Client: The target is the putative mRNA interferase YoeB: MYTLYYTHDAKKDFKKIIKSNHKEICLQLLDLITQNPFQTPPPYKKLLGEHVGMYSRRINIQHRLFYEVDEKNKRIKILRMWNHYYDN

The starting binder is a nanobody: ELQLVESGGGLVQAGGSLTVSCAASGFTSDLAIMHWSRQAPGKERELVATIYLSGTIKYADTVKGRFTISRDNAKNTLYLQMNSLKPEDTAMYYCAREDIENFEPIYWGQGTQVTVSG

Computed backbone of the complex, before any changes:
């Protein structure tokens, strides 16, 4: 089981998420990546270019969960979960 | 000021039942992953039962159908009901909590001993 930790931006995004209609799907995705950050289905994207090392999962049409995985230390850095800033 | 205190351990005969509890204090959020783990002498700590953020519950195969994890958020207490106990269930039982909102490492209790004889 992985340990999650959050950037400042991710913490702000989380406060918006818990007040939104997207709370349940976001919590399910966090539970899923805690168990296995590479679980499929559902699909994930491995980002390229300047965001290499990041992963993206779909919350809905507008929002994405972005994270990095430290497999050696069993930790996951949550980067963003509001909008799709890096999903190019 | 943040504490997890396990209780309810003891000696029980094989085939018997026992419930252990974990009282949490100082935590301000309901959004946490909580679990029971156990460690027998000379063995590594193993995950026993987990309640995830969504409320999804998972058990280790070795305890599935015999153990029930639950929580009471009003009392900030996590429970593990253990039925049909076996000598191989003998271990120190630890409660753990990972708060999703606080950037904090996982918190562990000090443990409660469960000993199954017979």
């Amino acid at each position: 089981m992985y340990t999650l930790y959050y950037t400042h931006d991710a913490k702000k995004d989380f406060k918006k998420i818990i007040k939104s209609n997207h709370k349940e799907i976001c919590l399910q995705l966090l539970d899923l990546i805690t168990q296995n950050p590479f679980q499929t289905p559902p699909p994930y994207k491995k980002l390229l270019g300047e965001h290499v090392g990041m992963y993206s999962r779909r919350i809905n049409i507008q929002h994405r969960l972005f994270y990095e995985v430290d497999e050696k230390n069993k930790r996951i850095k949550i980067l963003r979960m509001w909008n799709h800033y890096y999903d190019n | 000021e943040l504490q997890l205190v396990e209780s309810g351990g003891g000696l029980v005969q094989a085939g018997g039942s026992l419930t252990v509890s974990c009282a949490a204090s100082g935590f301000t959020s309901d959004l946490a992953i909580m679990h029971w783990s156990r460690q027998a002498p000379g063995k590594e700590r193993e995950l026993v039962a987990t309640i995830y953020l969504s409320g999804t519950i998972k058990y280790a195969d070795t305890v599935k159908g015999r153990f029930t994890i639950s929580r009471d958020n009003a009392k900030n207490t996590l429970y593990l009901q253990m039925n049909s106990l076996k000598p191989e269930d003998t271990a120190m039982y630890y409660c753990a909590r990972e708060d999703i909102e606080n950037f904090e490492p996982i918190y562990w209790g000090q443990g409660t001993q469960v000993t199954v004889s017979g």

Where do they meet?

Consultant: On the target's N-terminal strand, Met1 to Tyr6, and a helical surface including Phe14, Leu27, Leu30, Asp31 and Thr34. The binder's CDR3 lies along the strand, CDR2 gathers around target Asp31, and CDR1 reaches target Phe14 and Thr34. Numbering is sequential along each chain, not an antibody scheme. All structures and outcomes here are computed predictions, not assay measurements.

Client: Each round builds on the best design so far, the reference. What does E101I in CDR3 do?

Consultant: Predicted binding is weaker. Binder Glu101 rests against target Phe14, and with isoleucine the nanobody has no reliable placement. A hydrophobic side chain might seem to suit that neighbour, so the contacts don't explain the loss.

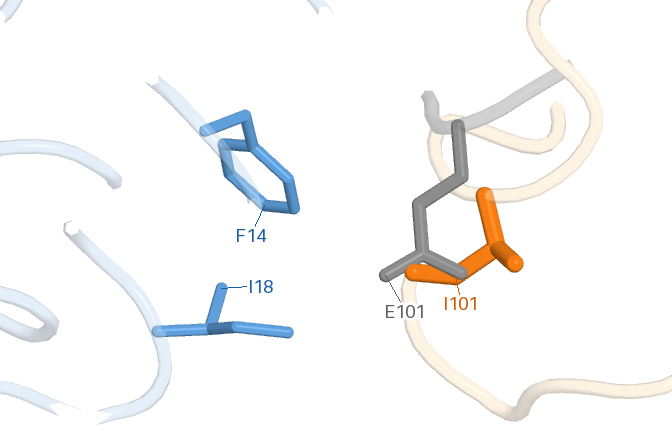
E101I beside target Phe14 and Ile18, with the old side chain gray, the new one orange and target residues blue. The close-ups each come from a single predicted structure, whose polar contacts are dashed; the text counts only contacts that most of the models share.

Client: And I33S in CDR1?

Consultant: Computed binding goes down sharply. Binder Ile33 sits against target Thr34, while the serine variant's position is uncertain. Serine is probably too small and polar to replace that packing.

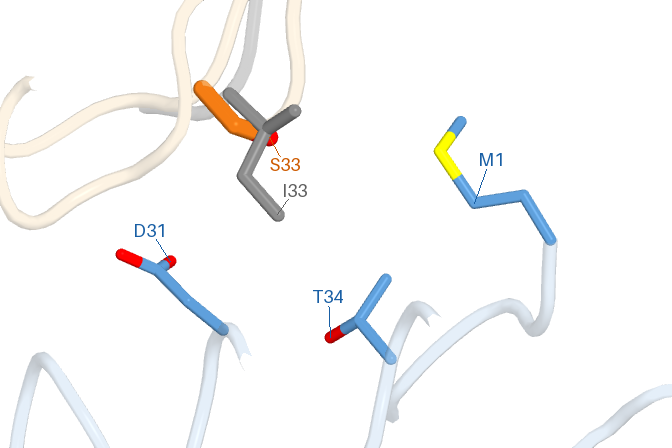
I33S near target Met1, Asp31 and Thr34.

Client: What about L31Y, in the same loop?

Consultant: The modelled interaction gets much stronger, making this the reference. Binder Leu31 touched target Phe14, whereas tyrosine also reaches Ile18 and Leu27. The larger ring appears to span this hydrophobic patch more fully. Binder Pro105 also gains contact with target Tyr5.

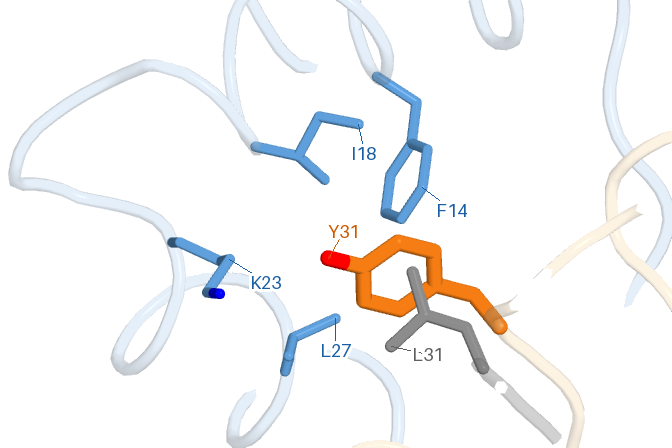
L31Y among target Phe14, Ile18, Lys23 and Leu27.

Client: How does K58D/I100R, in CDR2 and CDR3, fare?

Consultant: It is far inferior by the score, with no dependable pose. In the reference, binder Lys58 hydrogen-bonds to target Gln35, and binder Ile100 nestles against target Tyr6 and Phe14. A charge may sit poorly beside those rings, but either swap could be responsible.

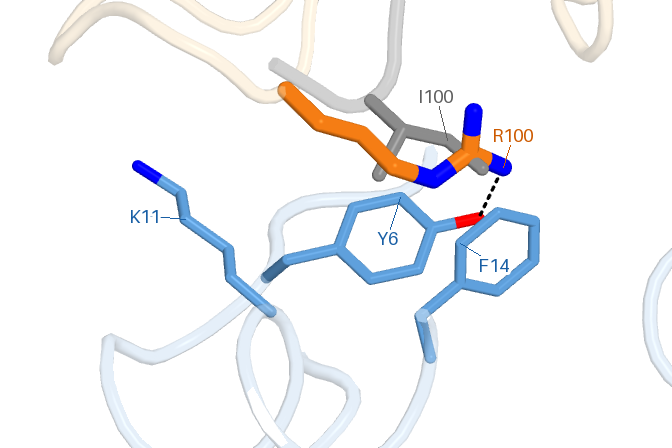
I100R with target Tyr6, Lys11 and Phe14.

Client: And Y31A/Y52F/P105H, one swap per loop?

Consultant: Predicted binding is much weaker, and the arrangement is uncertain. Binder Tyr52 contacted target Met1, Asp31, Thr34 and Gln35, and binder Pro105 lay against target Thr3 and Tyr5. Alanine presumably cannot cover the patch that binder Tyr31 did, though its effect isn't isolated.

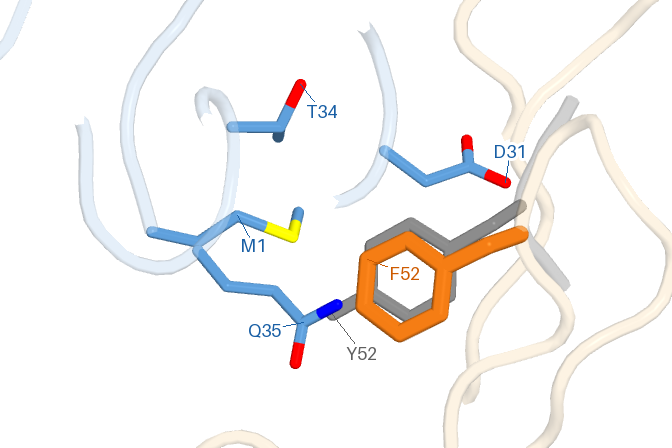
Y52F beside target Met1, Asp31, Thr34 and Gln35.

Client: What happens with I33T/K58N/E98R?

Consultant: Computed binding goes down steeply. The original residues touched target Thr34, Gln35 and Thr3, respectively, and the variant cannot be placed reliably. Threonine may repeat serine's problem at binder position 33.

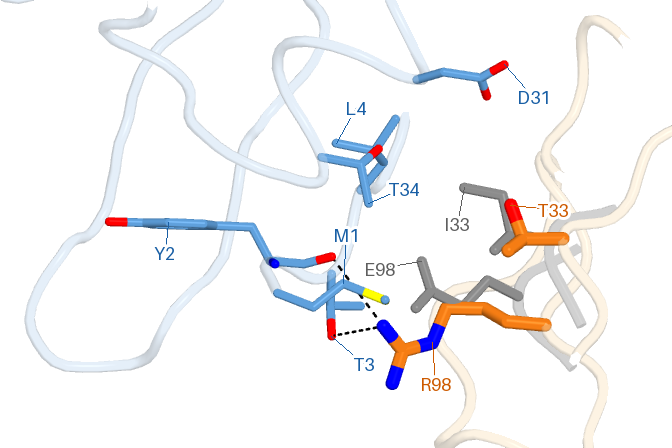
E98R and I33T near target Thr3, Leu4 and Thr34.

Client: And Y31I/Y52G/L53H?

Consultant: The modelled interaction gets far weaker, leaving no trustworthy pose. Two aromatic rings disappear, and a more polar histidine replaces binder Leu53, which leaned on target Leu27 and Leu30. Lost hydrophobic packing is a plausible cause.

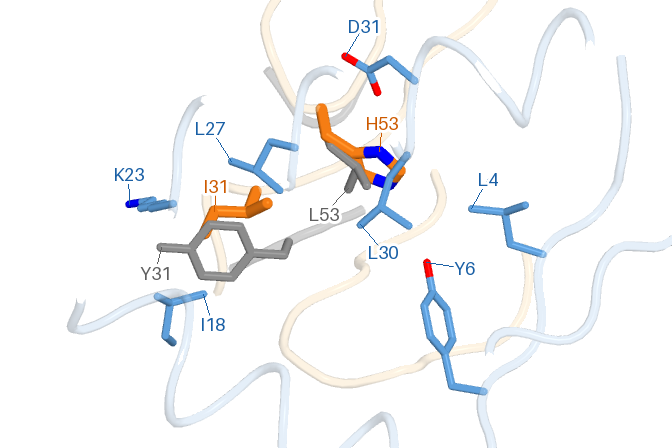
L53H and Y31I with target Ile18, Leu27, Leu30 and Asp31.

Client: What does L53I/S54T do in CDR2?

Consultant: It is inferior by the score. Both positions keep their hydrogen bonds to target Asp31. Binder Ile53 still meets target Leu27 and Leu30, and binder Thr54 adds packing against target Leu27, Gln28 and Asp31. These contacts don't account for the decline.

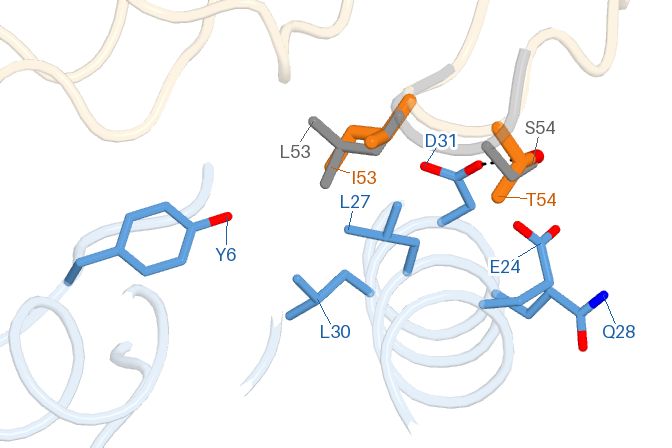
S54T and L53I beside target Leu27, Gln28, Leu30 and Asp31.

Client: How about E98N/E101G in CDR3?

Consultant: Computed binding goes up, and both swaps join L31Y in the reference. Binder Glu98 touched target Thr3, whereas Asn98 contacts target Leu4 and hydrogen-bonds to its backbone. A neutral amide may suit that strand edge, though neither swap is tested alone. Binder position 101 only grazes the target before and after. Elsewhere, binder Ile100 gains target Lys11, and binder Lys58 loses its packing against target Gln35.

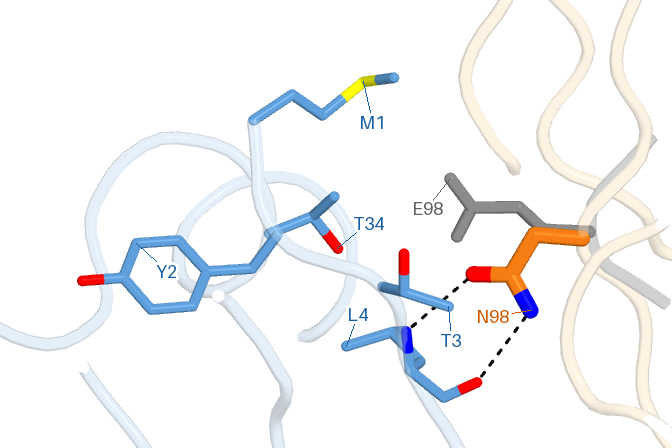
E98N alongside target Met1, Tyr2, Thr3 and Leu4.

Client: And Y52N/L53V/S54Q?

Consultant: Predicted binding is far weaker, with no clear placement. These binder residues surrounded target Asp31, with Leu53 and Ser54 hydrogen-bonding to it. Shrinking two side chains and lengthening the third probably spoils that fit.

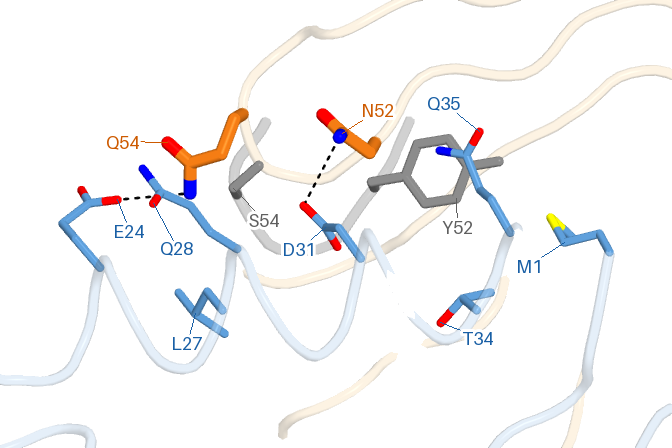
Y52N and S54Q near target Met1, Leu27, Asp31 and Gln35.

Client: What comes of Y52D/N102G/I106T?

Consultant: By the score it is far inferior, and its pose is unresolved. Binder Asn102 only brushed target Lys11, while binder Ile106 touched target Thr3. Replacing the binder's Tyr52 ring with a negative charge near target Asp31 is a likely contributor.

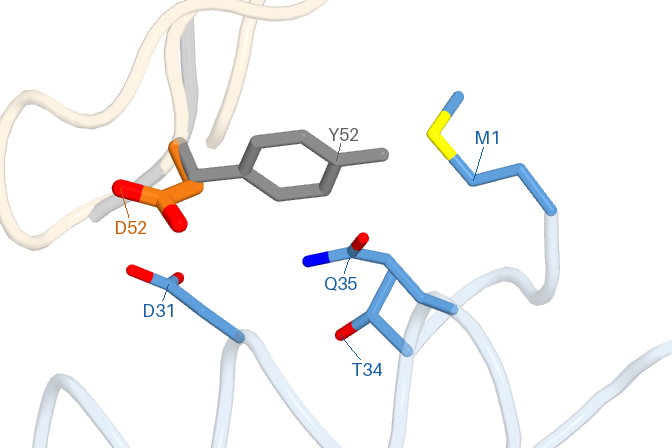
Y52D laid onto the earlier design's pose, with target Met1, Asp31, Thr34 and Gln35.

Client: And I33F/L53D/N98P?

Consultant: The modelled interaction gets much weaker. With no reliable structure, each swap is suspect. Phenylalanine could crowd target Thr34, aspartate brings charge to target Leu27 and Leu30, and proline cannot donate a hydrogen bond to the backbone of target Leu4.

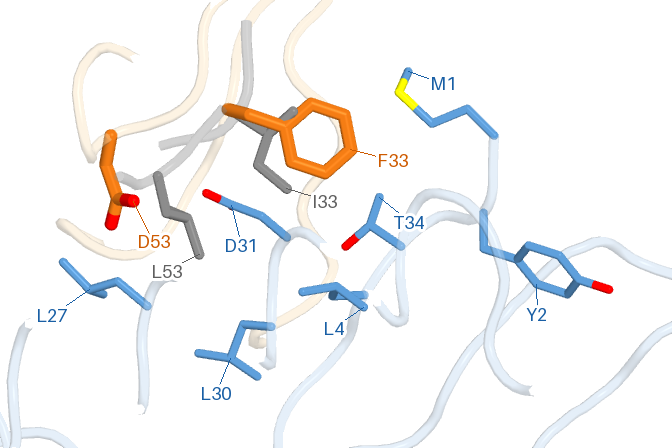
I33F and L53D laid onto the earlier design's pose, with target Leu27, Leu30, Asp31 and Thr34.

Client: What about T50S/N102D/P105L?

Consultant: Computed binding goes down. Binder position 50 still skims target Met1, and Asp102 makes no lasting contact. Binder Leu105 keeps target Tyr5 but trades Thr3 for Arg75. The cost may lie elsewhere: binder Lys58 loses its hydrogen bond to target Gln35, and binder Asn98 its packing against target Leu4.

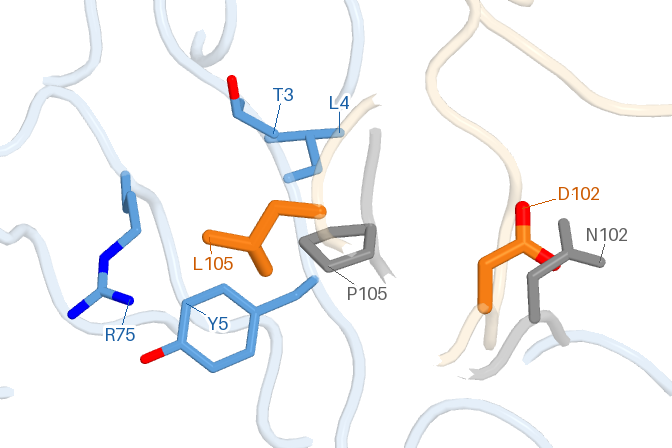
P105L and N102D with target Thr3, Tyr5 and Arg75.

Client: How does Y52V/S54E turn out?

Consultant: Predicted binding is much weaker, and the nanobody shifts. Binder Val52 touches only target Leu27. Binder Glu54 gives up the hydrogen bonds to target Asp31 and forms a salt bridge with target Lys23, close to the like-charged Glu24. Binder Thr56 gains hydrogen bonds to target Glu24 and Gln28, but binder Tyr31, Ile33 and Leu53 lose target Leu27, Thr34 and Leu30, respectively. The new polar contacts apparently cannot compensate.

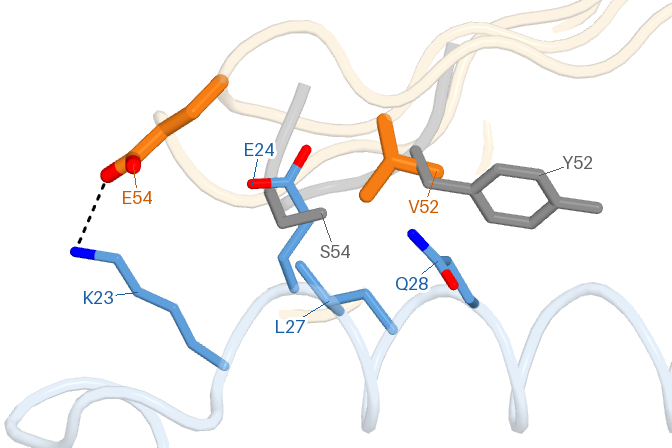
Y52V and S54E near target Lys23, Glu24, Leu27 and Gln28, with the old binder laid onto the new pose.

Client: And L53R?

Consultant: It is far inferior by the score. Arginine forms a salt bridge with target Asp31 and a hydrogen bond to Thr34, but abandons Leu27 and Leu30. Binder Ile33 and Tyr52 also lose target Thr34. This single swap suggests that hydrophobic fit matters more here than charge pairing.

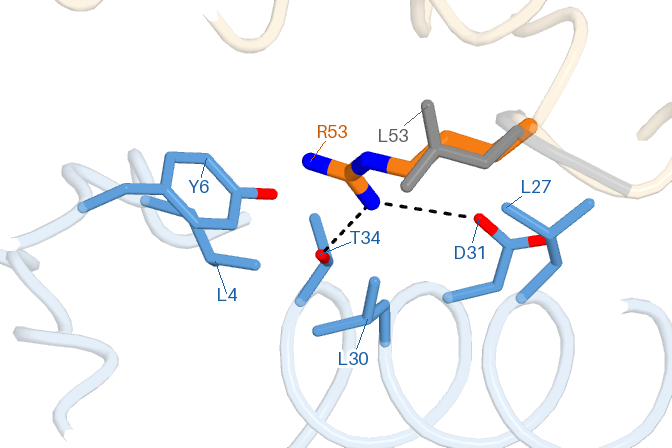
L53R among target Leu27, Leu30, Asp31 and Thr34.

Client: What does L53Y/N102Y/P105Y give?

Consultant: Computed binding goes down a long way. Binder Tyr53 keeps leucine's contacts, reaches target Leu4 and hydrogen-bonds to target Tyr6. However, binder Tyr105 disengages, Tyr102 stays marginal, and Asn98 and Ile100 lose packing against target Leu4 and Lys11, respectively. The added bulk may unsettle CDR3.

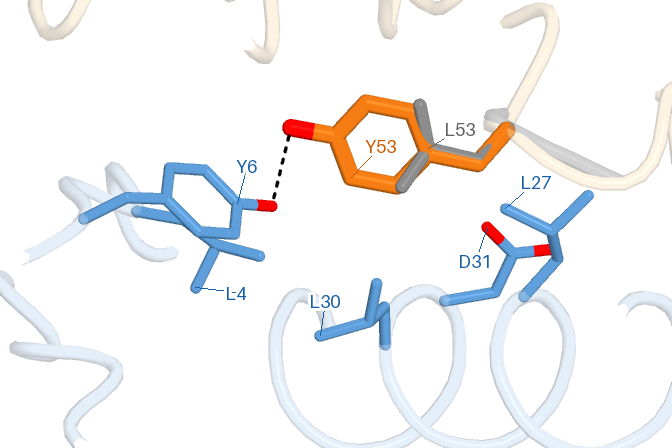
L53Y with target Leu4, Tyr6, Leu27 and Leu30.

Client: And Y52F/S54T/T56S in CDR2?

Consultant: The modelled interaction gets stronger, so all three enter the reference. Binder Phe52 keeps target Met1, Asp31 and Gln35 but loses Thr34. Binder Thr54 preserves the hydrogen bonds to target Asp31 and adds packing there and at Gln28, plausibly through its methyl group. Binder Ser56 grazes target Asp31, and binder Thr50 now rests against target Met1. Y52F and S54T both appeared in losing combinations, so context matters and no swap earns sole credit.

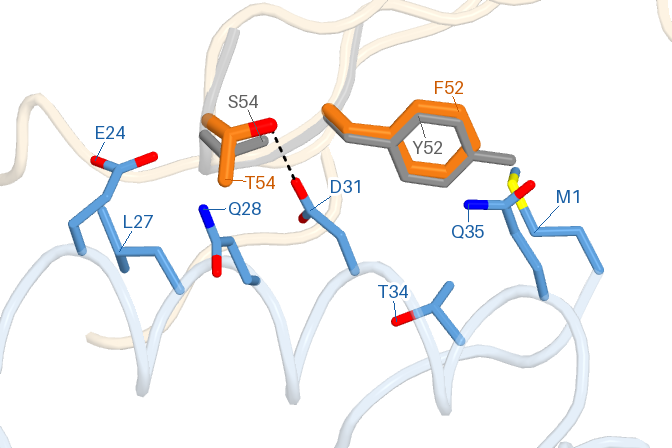
Y52F and S54T beside target Met1, Gln28, Asp31 and Gln35.

Client: Which design is best overall?

Consultant: L31Y/Y52F/S54T/T56S/E98N/E101G, with a confidently modelled interface and much stronger predicted binding than the start: ELQLVESGGGLVQAGGSLTVSCAASGFTSDYAIMHWSRQAPGKERELVATIFLTGSIKYADTVKGRFTISRDNAKNTLYLQMNSLKPEDTAMYYCARNDIGNFEPIYWGQGTQVTVSG

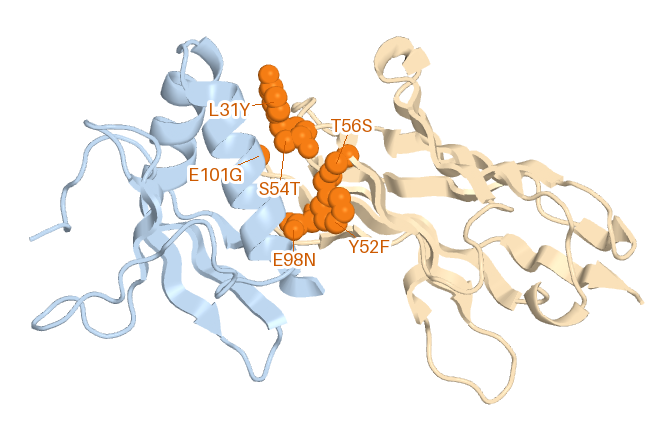
The final complex, with the target pale blue, the binder pale orange and side chains that differ from the start as orange spheres.

Client: What does this target want from a binder?

Consultant: The predictions favor hydrophobic coverage of its helices, anchored by hydrogen bonds. Single swaps support binder Tyr31 over target Phe14, Ile18 and Leu27, binder Ile33 against target Thr34, and binder Leu53 against target Leu27 and Leu30.

Combined swaps suggest, less firmly, an aromatic ring at binder position 52 and a small hydroxyl side chain at 54 to engage target Asp31. In CDR3 they favor Asn98 at the backbone of target Leu4, Ile100 against target Tyr6 and Phe14, and Pro105 beside target Thr3 and Tyr5. Glycine is acceptable at binder position 101.

They argue against shrinking the hydrophobic anchors, putting charges in their place, or trading their packing for a salt bridge.